The target is a DUF3592 domain-containing protein from Chitinophaga jiangningensis.

Target sequence: MVKRSFAAKKKKPEKGIKYYLQWAWVPILGWLIYSFIVHRMENLRLVNHGKFAMGNVTDQWRGKSPATVYLFDVNGHFYSGSVKIVAGYAIGDSIVVVYDPGDPDLNRPYRYLQENFDMPLHSDSTLPR

Starting nanobody, numbered sequentially along the chain: QVQLVESGGGLVQAGGSLRLSCAASGRTSSIIGTGWFRQAPGKEREFVAAINVFNGSTYYADSVKGRFTISRDNAKNTVYLQMNSLKPEDTAVYYCAAITTPHSNVFNENDYNYWGQGTQVTVSS

The predicted pose of the binder on its target:
Amino acid sequence: MVKRSFAAKKKKPEKGIKYYLQWAWVPILGWLIYSFIVHRMENLRLVNHGKFAMGNVTDQWRGKSPATVYLFDVNGHFYSGSVKIVAGYAIGDSIVVVYDPGDPDLNRPYRYLQENFDMPLHSDSTLPR
Amino acid sequence: QVQLVESGGGLVQAGGSLRLSCAASGRTSSIIGTGWFRQAPGKEREFVAAINVFNGSTYYADSVKGRFTISRDNAKNTVYLQMNSLKPEDTAVYYCAAITTPHSNVFNENDYNYWGQGTQVTVSS
């Protein structure tokens, strides 16, 4: 005979840690939606208002977090940027960078914007091929 | 890590020309920009010229525009400052400096990571 009467019934019926953990997905989903919107708005800002600079690829990583790092300057101020793509880039390559003139830390390679967004025709932001 | 050596300084008459050289050695691949500064006796060190080593963009102080030309020979890791139409007020110790970090401003001497020893330029009237 089991003498264990079921200590299983142990806490008050109010909401314990398990109850609150079932809602943990809500802030995660909210963060994901927010991050998607912010990222899309940044890219659209670059497409519509970005200016062009010539940059140089200075570093690459191929491991679990692949990335290509590049440098450019705007009126004597050096900035850096990165993209999570290694294919099609080599250290020493010259690339075209699209940057926000109000905040050049917001920048992307032109090729990234061309490949991942419909670039609306805009006389101030179009780059010759 | 990076060593910079200036050469080409000296005495020249007003209206003359000099060419300064800045030879870089060590971890020269880390250099993203090179600049020239000068310090006259009793004055603050001031910006003269700078060059982006990747795309060759050049920047000049207003006092030297049209007279000085900065250039780079990537094969020799050497940056040149061609100084023409020299004036007595150009008399100073000229320093070569290198930027190796992003988020740097070529006009701000505090953003330059490595400095040469300086070379004296004296322009006589």

All structures and binding effects here are computed, not measured.

## Candidate 1

With Y59V and F107G, the binder is predicted to grip the target far worse than the starting design. Binder Y59, in CDR2, lies against target loop residues N75 and G76 and hydrogen bonds to target D73 and the G76 backbone. Valine, short and without a hydroxyl, only brushes that loop. F107 in CDR3 has little contact to lose, so the tyrosine is the likelier cause. Neither change is kept.

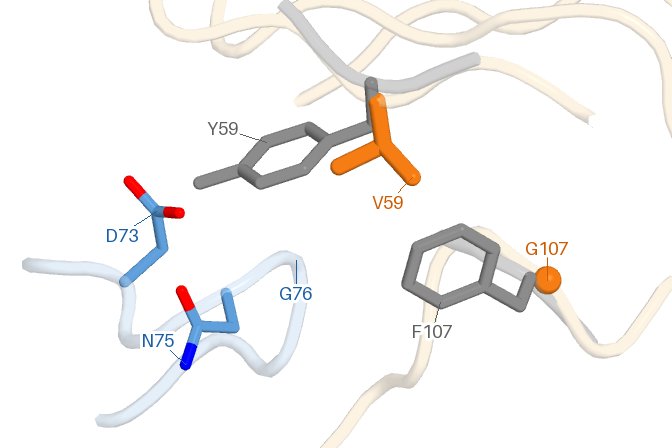
Y59V and F107G, with old side chains in gray, new ones in orange, and target D73, N75 and G76 in blue. Only one of the repeated predictions is pictured each time, with dashes for its possible hydrogen bonds; some don't hold up in repeat predictions, and the text doesn't count them.

## Candidate 2

Next come I32H, N52Y and I99T, which badly hurt predicted binding. The original residues, one from each CDR, all rest against target F78, while I32 also meets target L71 and N52 hydrogen bonds to target D73. The variant has no reliable placement, but more polar side chains plausibly make a poor cover for this hydrophobic patch.

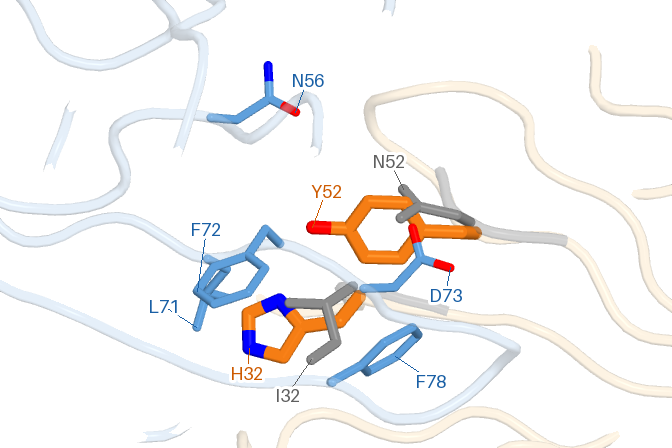
N52Y and I32H beside target N56, L71, D73 and F78.

## Candidate 3

With I99S and N105D in place, modelled binding is far weaker than for the starting design. These CDR3 positions originally contact target F78 and H77, respectively. Serine gives up most of isoleucine's nonpolar surface, and aspartate adds a charge. Either could matter, and the complex is too uncertain to show the new contacts.

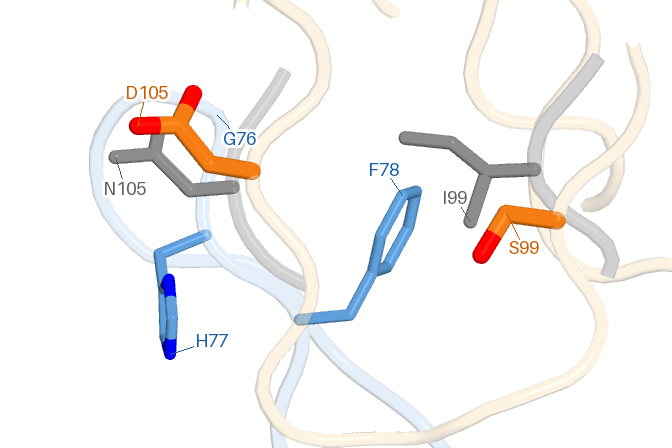
N105D and I99S near target G76, H77 and F78.

## Candidate 4

The combination of G33N, P102M and S104M sharply weakens predicted affinity. In the starting binder, G33 grazes target F78, P102 sits against target L71 and S80, and S104 makes a backbone hydrogen bond with F78. Every replacement is larger, so crowding is possible, though no dependable pose emerges to confirm it.

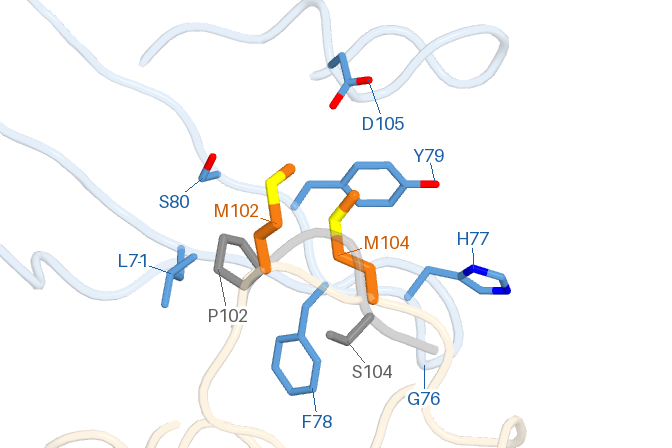
P102M and S104M laid onto the earlier design's pose, with target L71, F78 and S80.

## Candidate 5

The F54N, Y59R variant is expected to engage the target much less strongly than the starting design. CDR2 loses the ring that lies on target N56 and the tyrosine that bonds to target D73. Arginine might look like a natural partner for that aspartate, but the model finds no convincing binding arrangement.

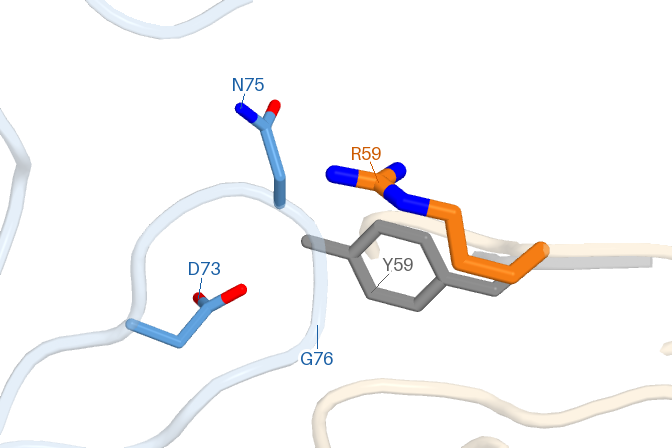
Y59R beside target D73, N75 and G76.

## Candidate 6

With Y59M, S104T and V106I, the predicted grip is far worse. Binder S104 and V106 originally pair their backbones with target F78 and G76. Such bonds need no particular side chain, although added bulk could disturb them, and methionine lacks Y59's hydroxyl. Without a trustworthy pose, these remain guesses.

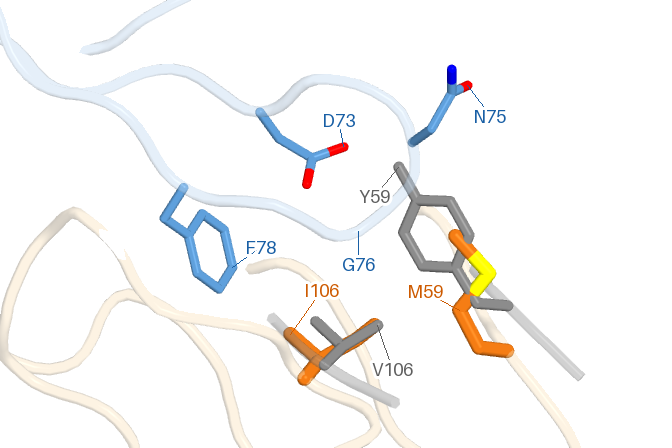
Y59M and V106I with target D73, N75, G76 and F78.

## Candidate 7

Here the changes are I32P and S104I, which greatly hurt computed binding and leave the pose unresolved. Proline constrains CDR1 where I32 covers target L71 and F78. Isoleucine adds a branched side chain where CDR3 pairs with the target backbone. Either might spoil the fit around F78.

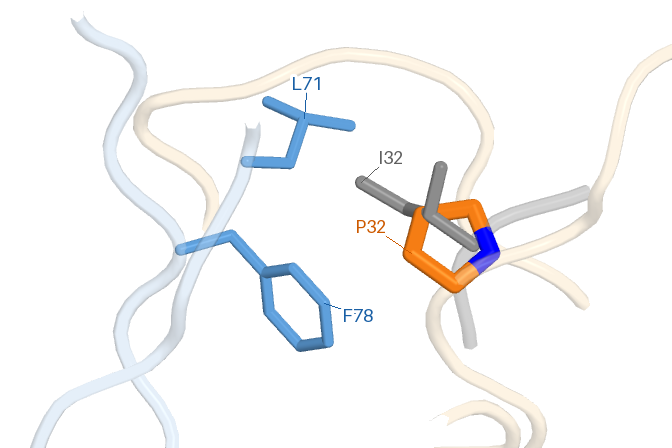
I32P next to target L71 and F78.

## Candidate 8

With N52T and H103L in place, predicted binding is much weaker than at the start. Binder N52 and H103 hydrogen bond to target D73 and D105, respectively. Threonine has less reach than asparagine, and leucine's side chain cannot hydrogen bond. Both aspartates may lose a partner, though the variant cannot be placed with confidence.

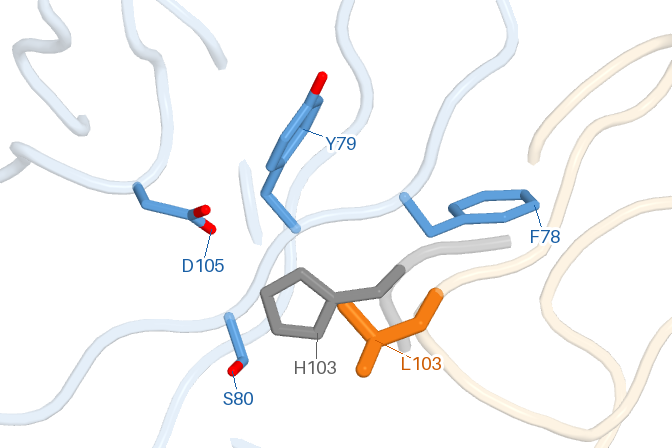
H103L with target F78, Y79, S80 and D105.

## Candidate 9

Together, I32L, N52K and F54T severely weaken expected affinity, and no clear binding mode remains. The original residues cover target L71, F78 and N56, with N52 also bonding to target D73. As with tyrosine and threonine before it, lysine may not reproduce asparagine's fit at position 52, but each comes with other changes.

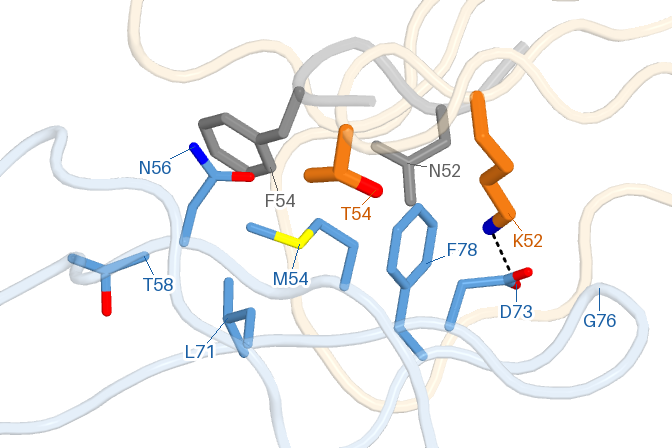
N52K and F54T near target N56, L71, D73 and F78.

## Candidate 10

The I32V, Y59M, S104Y variant is predicted to engage far less strongly than the starting design, which remains the best design so far. It shortens a side chain touching target L71 and F78, removes a hydroxyl bonded to target D73, and adds a large ring where the backbones meet. Its pose is too doubtful to say which matters most.

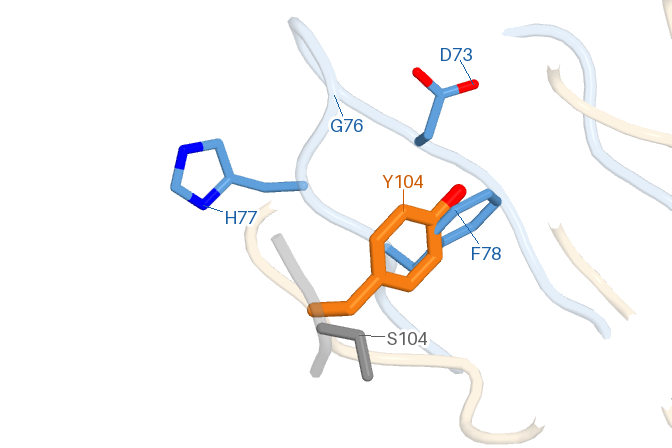
S104Y laid onto the earlier design's pose, with target D73, G76, H77 and F78.

## Candidate 11

With N55S, N105Y and F107G, the binder is predicted to grip better. Binder N105 touches only target H77, whereas Y105 lies across both G76 and H77. A flat ring plausibly suits the exposed backbone of a glycine. Binder Y59 also gains packing against target D73, S55 stays peripheral, and G107 makes no lasting contact.

Y105 is the most visible explanation, though it is not isolated. F107G is tolerated here, which points further to Y59V in candidate 1. All three changes carry forward into the best design so far.

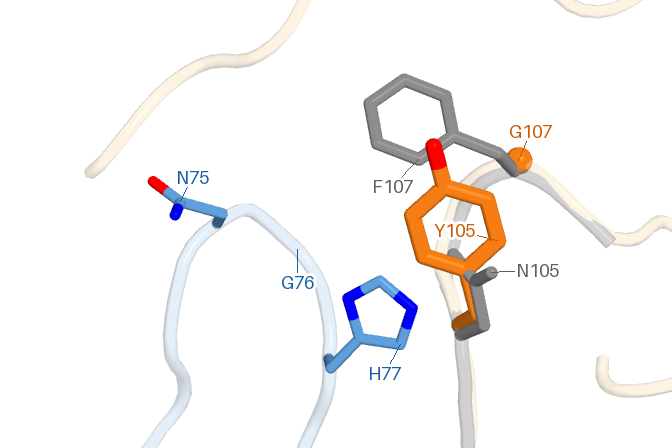
N105Y and F107G beside target N75, G76 and H77.

## Candidate 12

The next pair is T101Y and S104A, which neither helps nor hurts predicted binding appreciably. Binder T101 only skims target F78, and tyrosine finds no steady partner. A104 keeps the backbone hydrogen bond to F78, suggesting that small size matters more here than serine's hydroxyl. The pair is not kept.

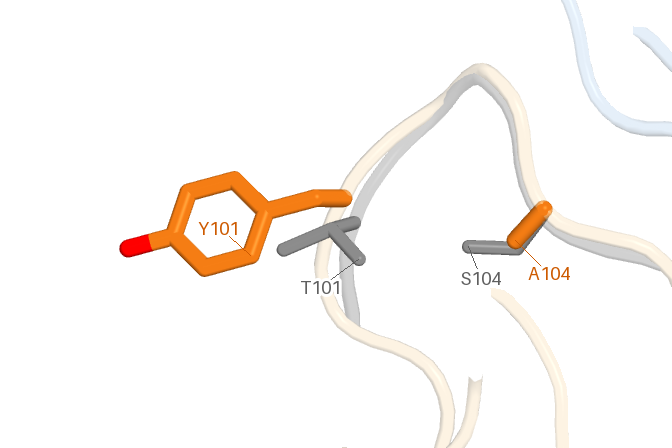
S104A and T101Y, with no target residue close enough to draw.

## Candidate 13

With I32M and Y105T in place, modelled binding is weaker than for the best design so far. M32 still contacts target L71 and F78. T105 gains a hydrogen bond to target H77 but loses the ring's packing across G76 and H77, which looks like the costlier change.

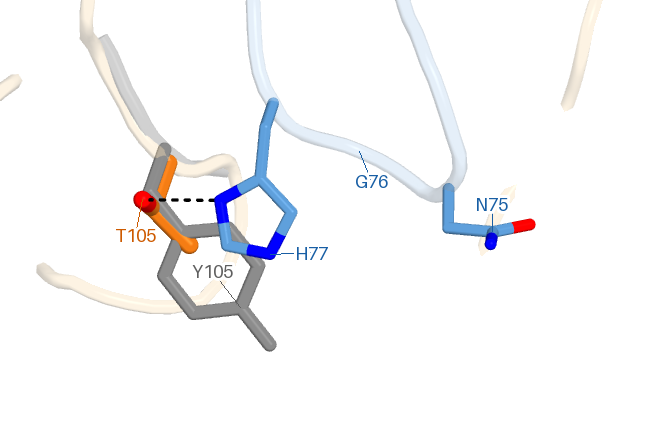
Y105T with target N75, G76 and H77.

## Candidate 14

Combining S55F, Y59K and I99M greatly weakens predicted affinity. F55 gains contacts with target M54, G55, N56 and S94, binder S57 picks up a hydrogen bond to target D73, and M99 stays on target F78. However, K59 hardly reaches the target loop and loses both of tyrosine's hydrogen bonds. The added contacts apparently cannot make up for that.

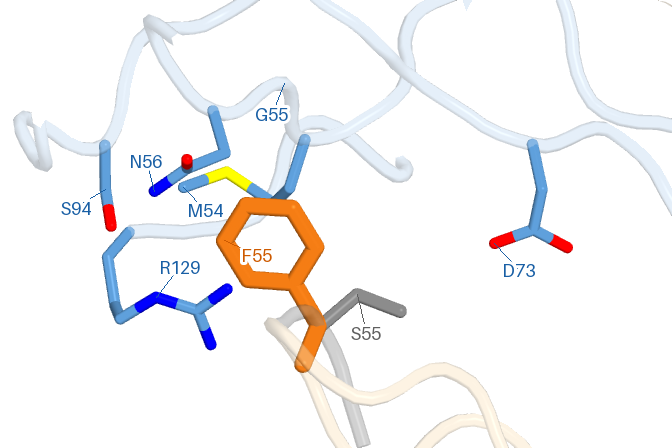
S55F among target M54, G55, N56 and S94.

## Candidate 15

The Y59V, Y105H variant is expected to engage much less strongly than the best design so far. H105 preserves the packing on target G76 and H77 and adds a hydrogen bond to H77. V59 again loses the bonds to target D73 and G76, so position 59 is the stronger suspect.

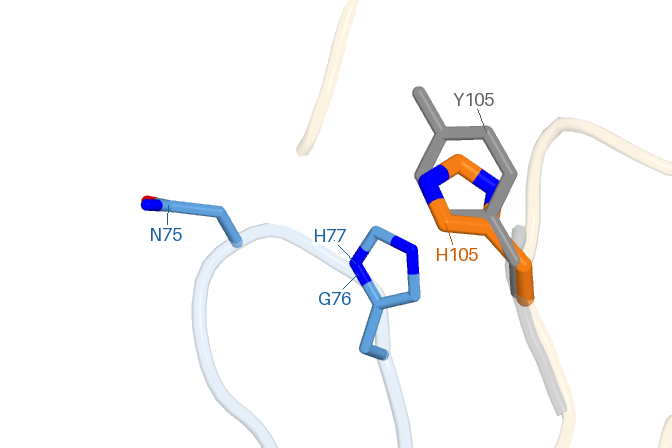
Y105H near target N75, G76 and H77.

## Candidate 16

With S55N and Y105N, the predicted grip is worse than for the best design so far. These reversions leave only F107G, so candidate 11's advantage depends on S55, Y105 or both. N105 touches and hydrogen bonds to target H77 but leaves G76, and binder Y59 loses its packing on target D73. Position 55 stays marginal either way, which argues for Y105.

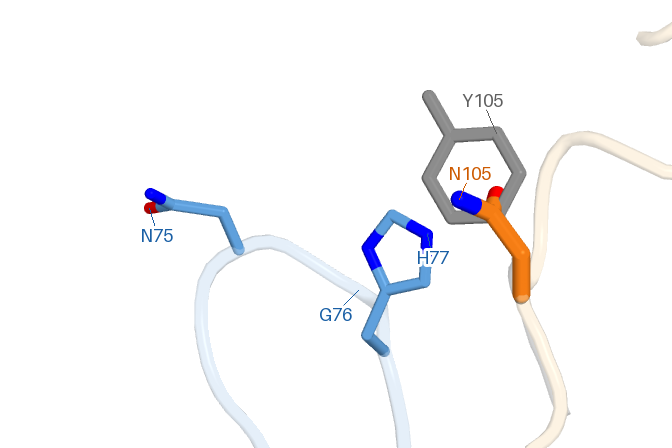
Y105N beside target N75, G76 and H77.

## Candidate 17

This candidate carries F54L and P102E, which help predicted binding. L54 keeps the contact with target N56 and adds L71. E102 trades proline's packing on target L71 and S80 for a hydrogen bond to S80, and neighbouring binder H103 now settles against target Y79 and D105. Leucine may take over the nonpolar contact while glutamate suits the polar serine, but their contributions are not separated. Both are kept.

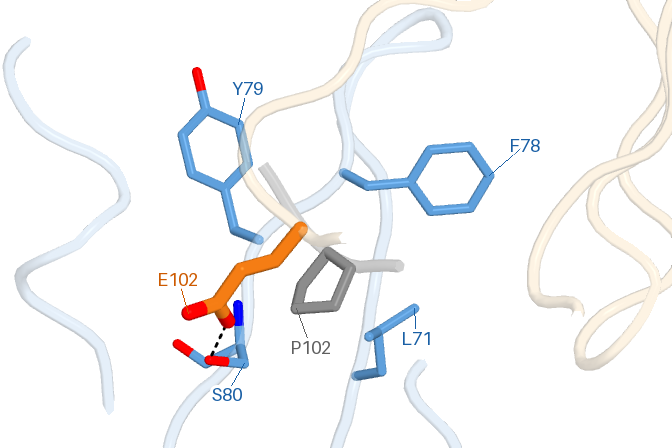
P102E with target L71, F78, Y79 and S80.

## What the predictions favor

Candidate 17 is the best design overall, carrying F54L, N55S, P102E, N105Y and F107G. It is predicted to bind better than the start, with moderate confidence in the interface.

Final sequence: QVQLVESGGGLVQAGGSLRLSCAASGRTSSIIGTGWFRQAPGKEREFVAAINVLSGSTYYADSVKGRFTISRDNAKNTVYLQMNSLKPEDTAVYYCAAITTEHSYVGNENDYNYWGQGTQVTVSS

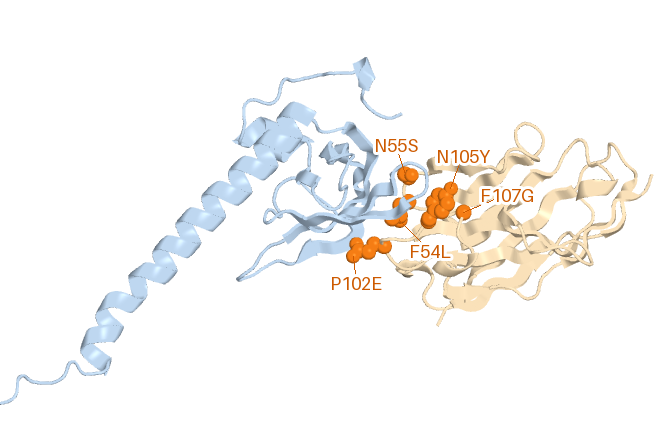
The whole final complex, with the target in pale blue, the binder in pale orange, and side chains that differ from the start as orange spheres.

The predictions favor nonpolar side chains at binder positions 32, 99 and 106 around target F78, and a CDR3 whose backbone pairs with target F78 and G76 through positions 103, 104 and 106. Position 104 appears best kept small, as serine or alanine. Binder N52 and Y59 supply hydrogen bonds to target D73, and binder H103 supplies one to target D105. The better designs add a ring at binder position 105 over target G76 and H77, then combine leucine at 54 with glutamate at 102.

Above all, the predictions argue against replacing Y59, since every candidate that does so fares far worse, even with a positive charge on offer for D73. They also disfavor small polar residues at 99 or 105 and bulk at 104. Because every candidate combines changes, these preferences for single positions remain inferences.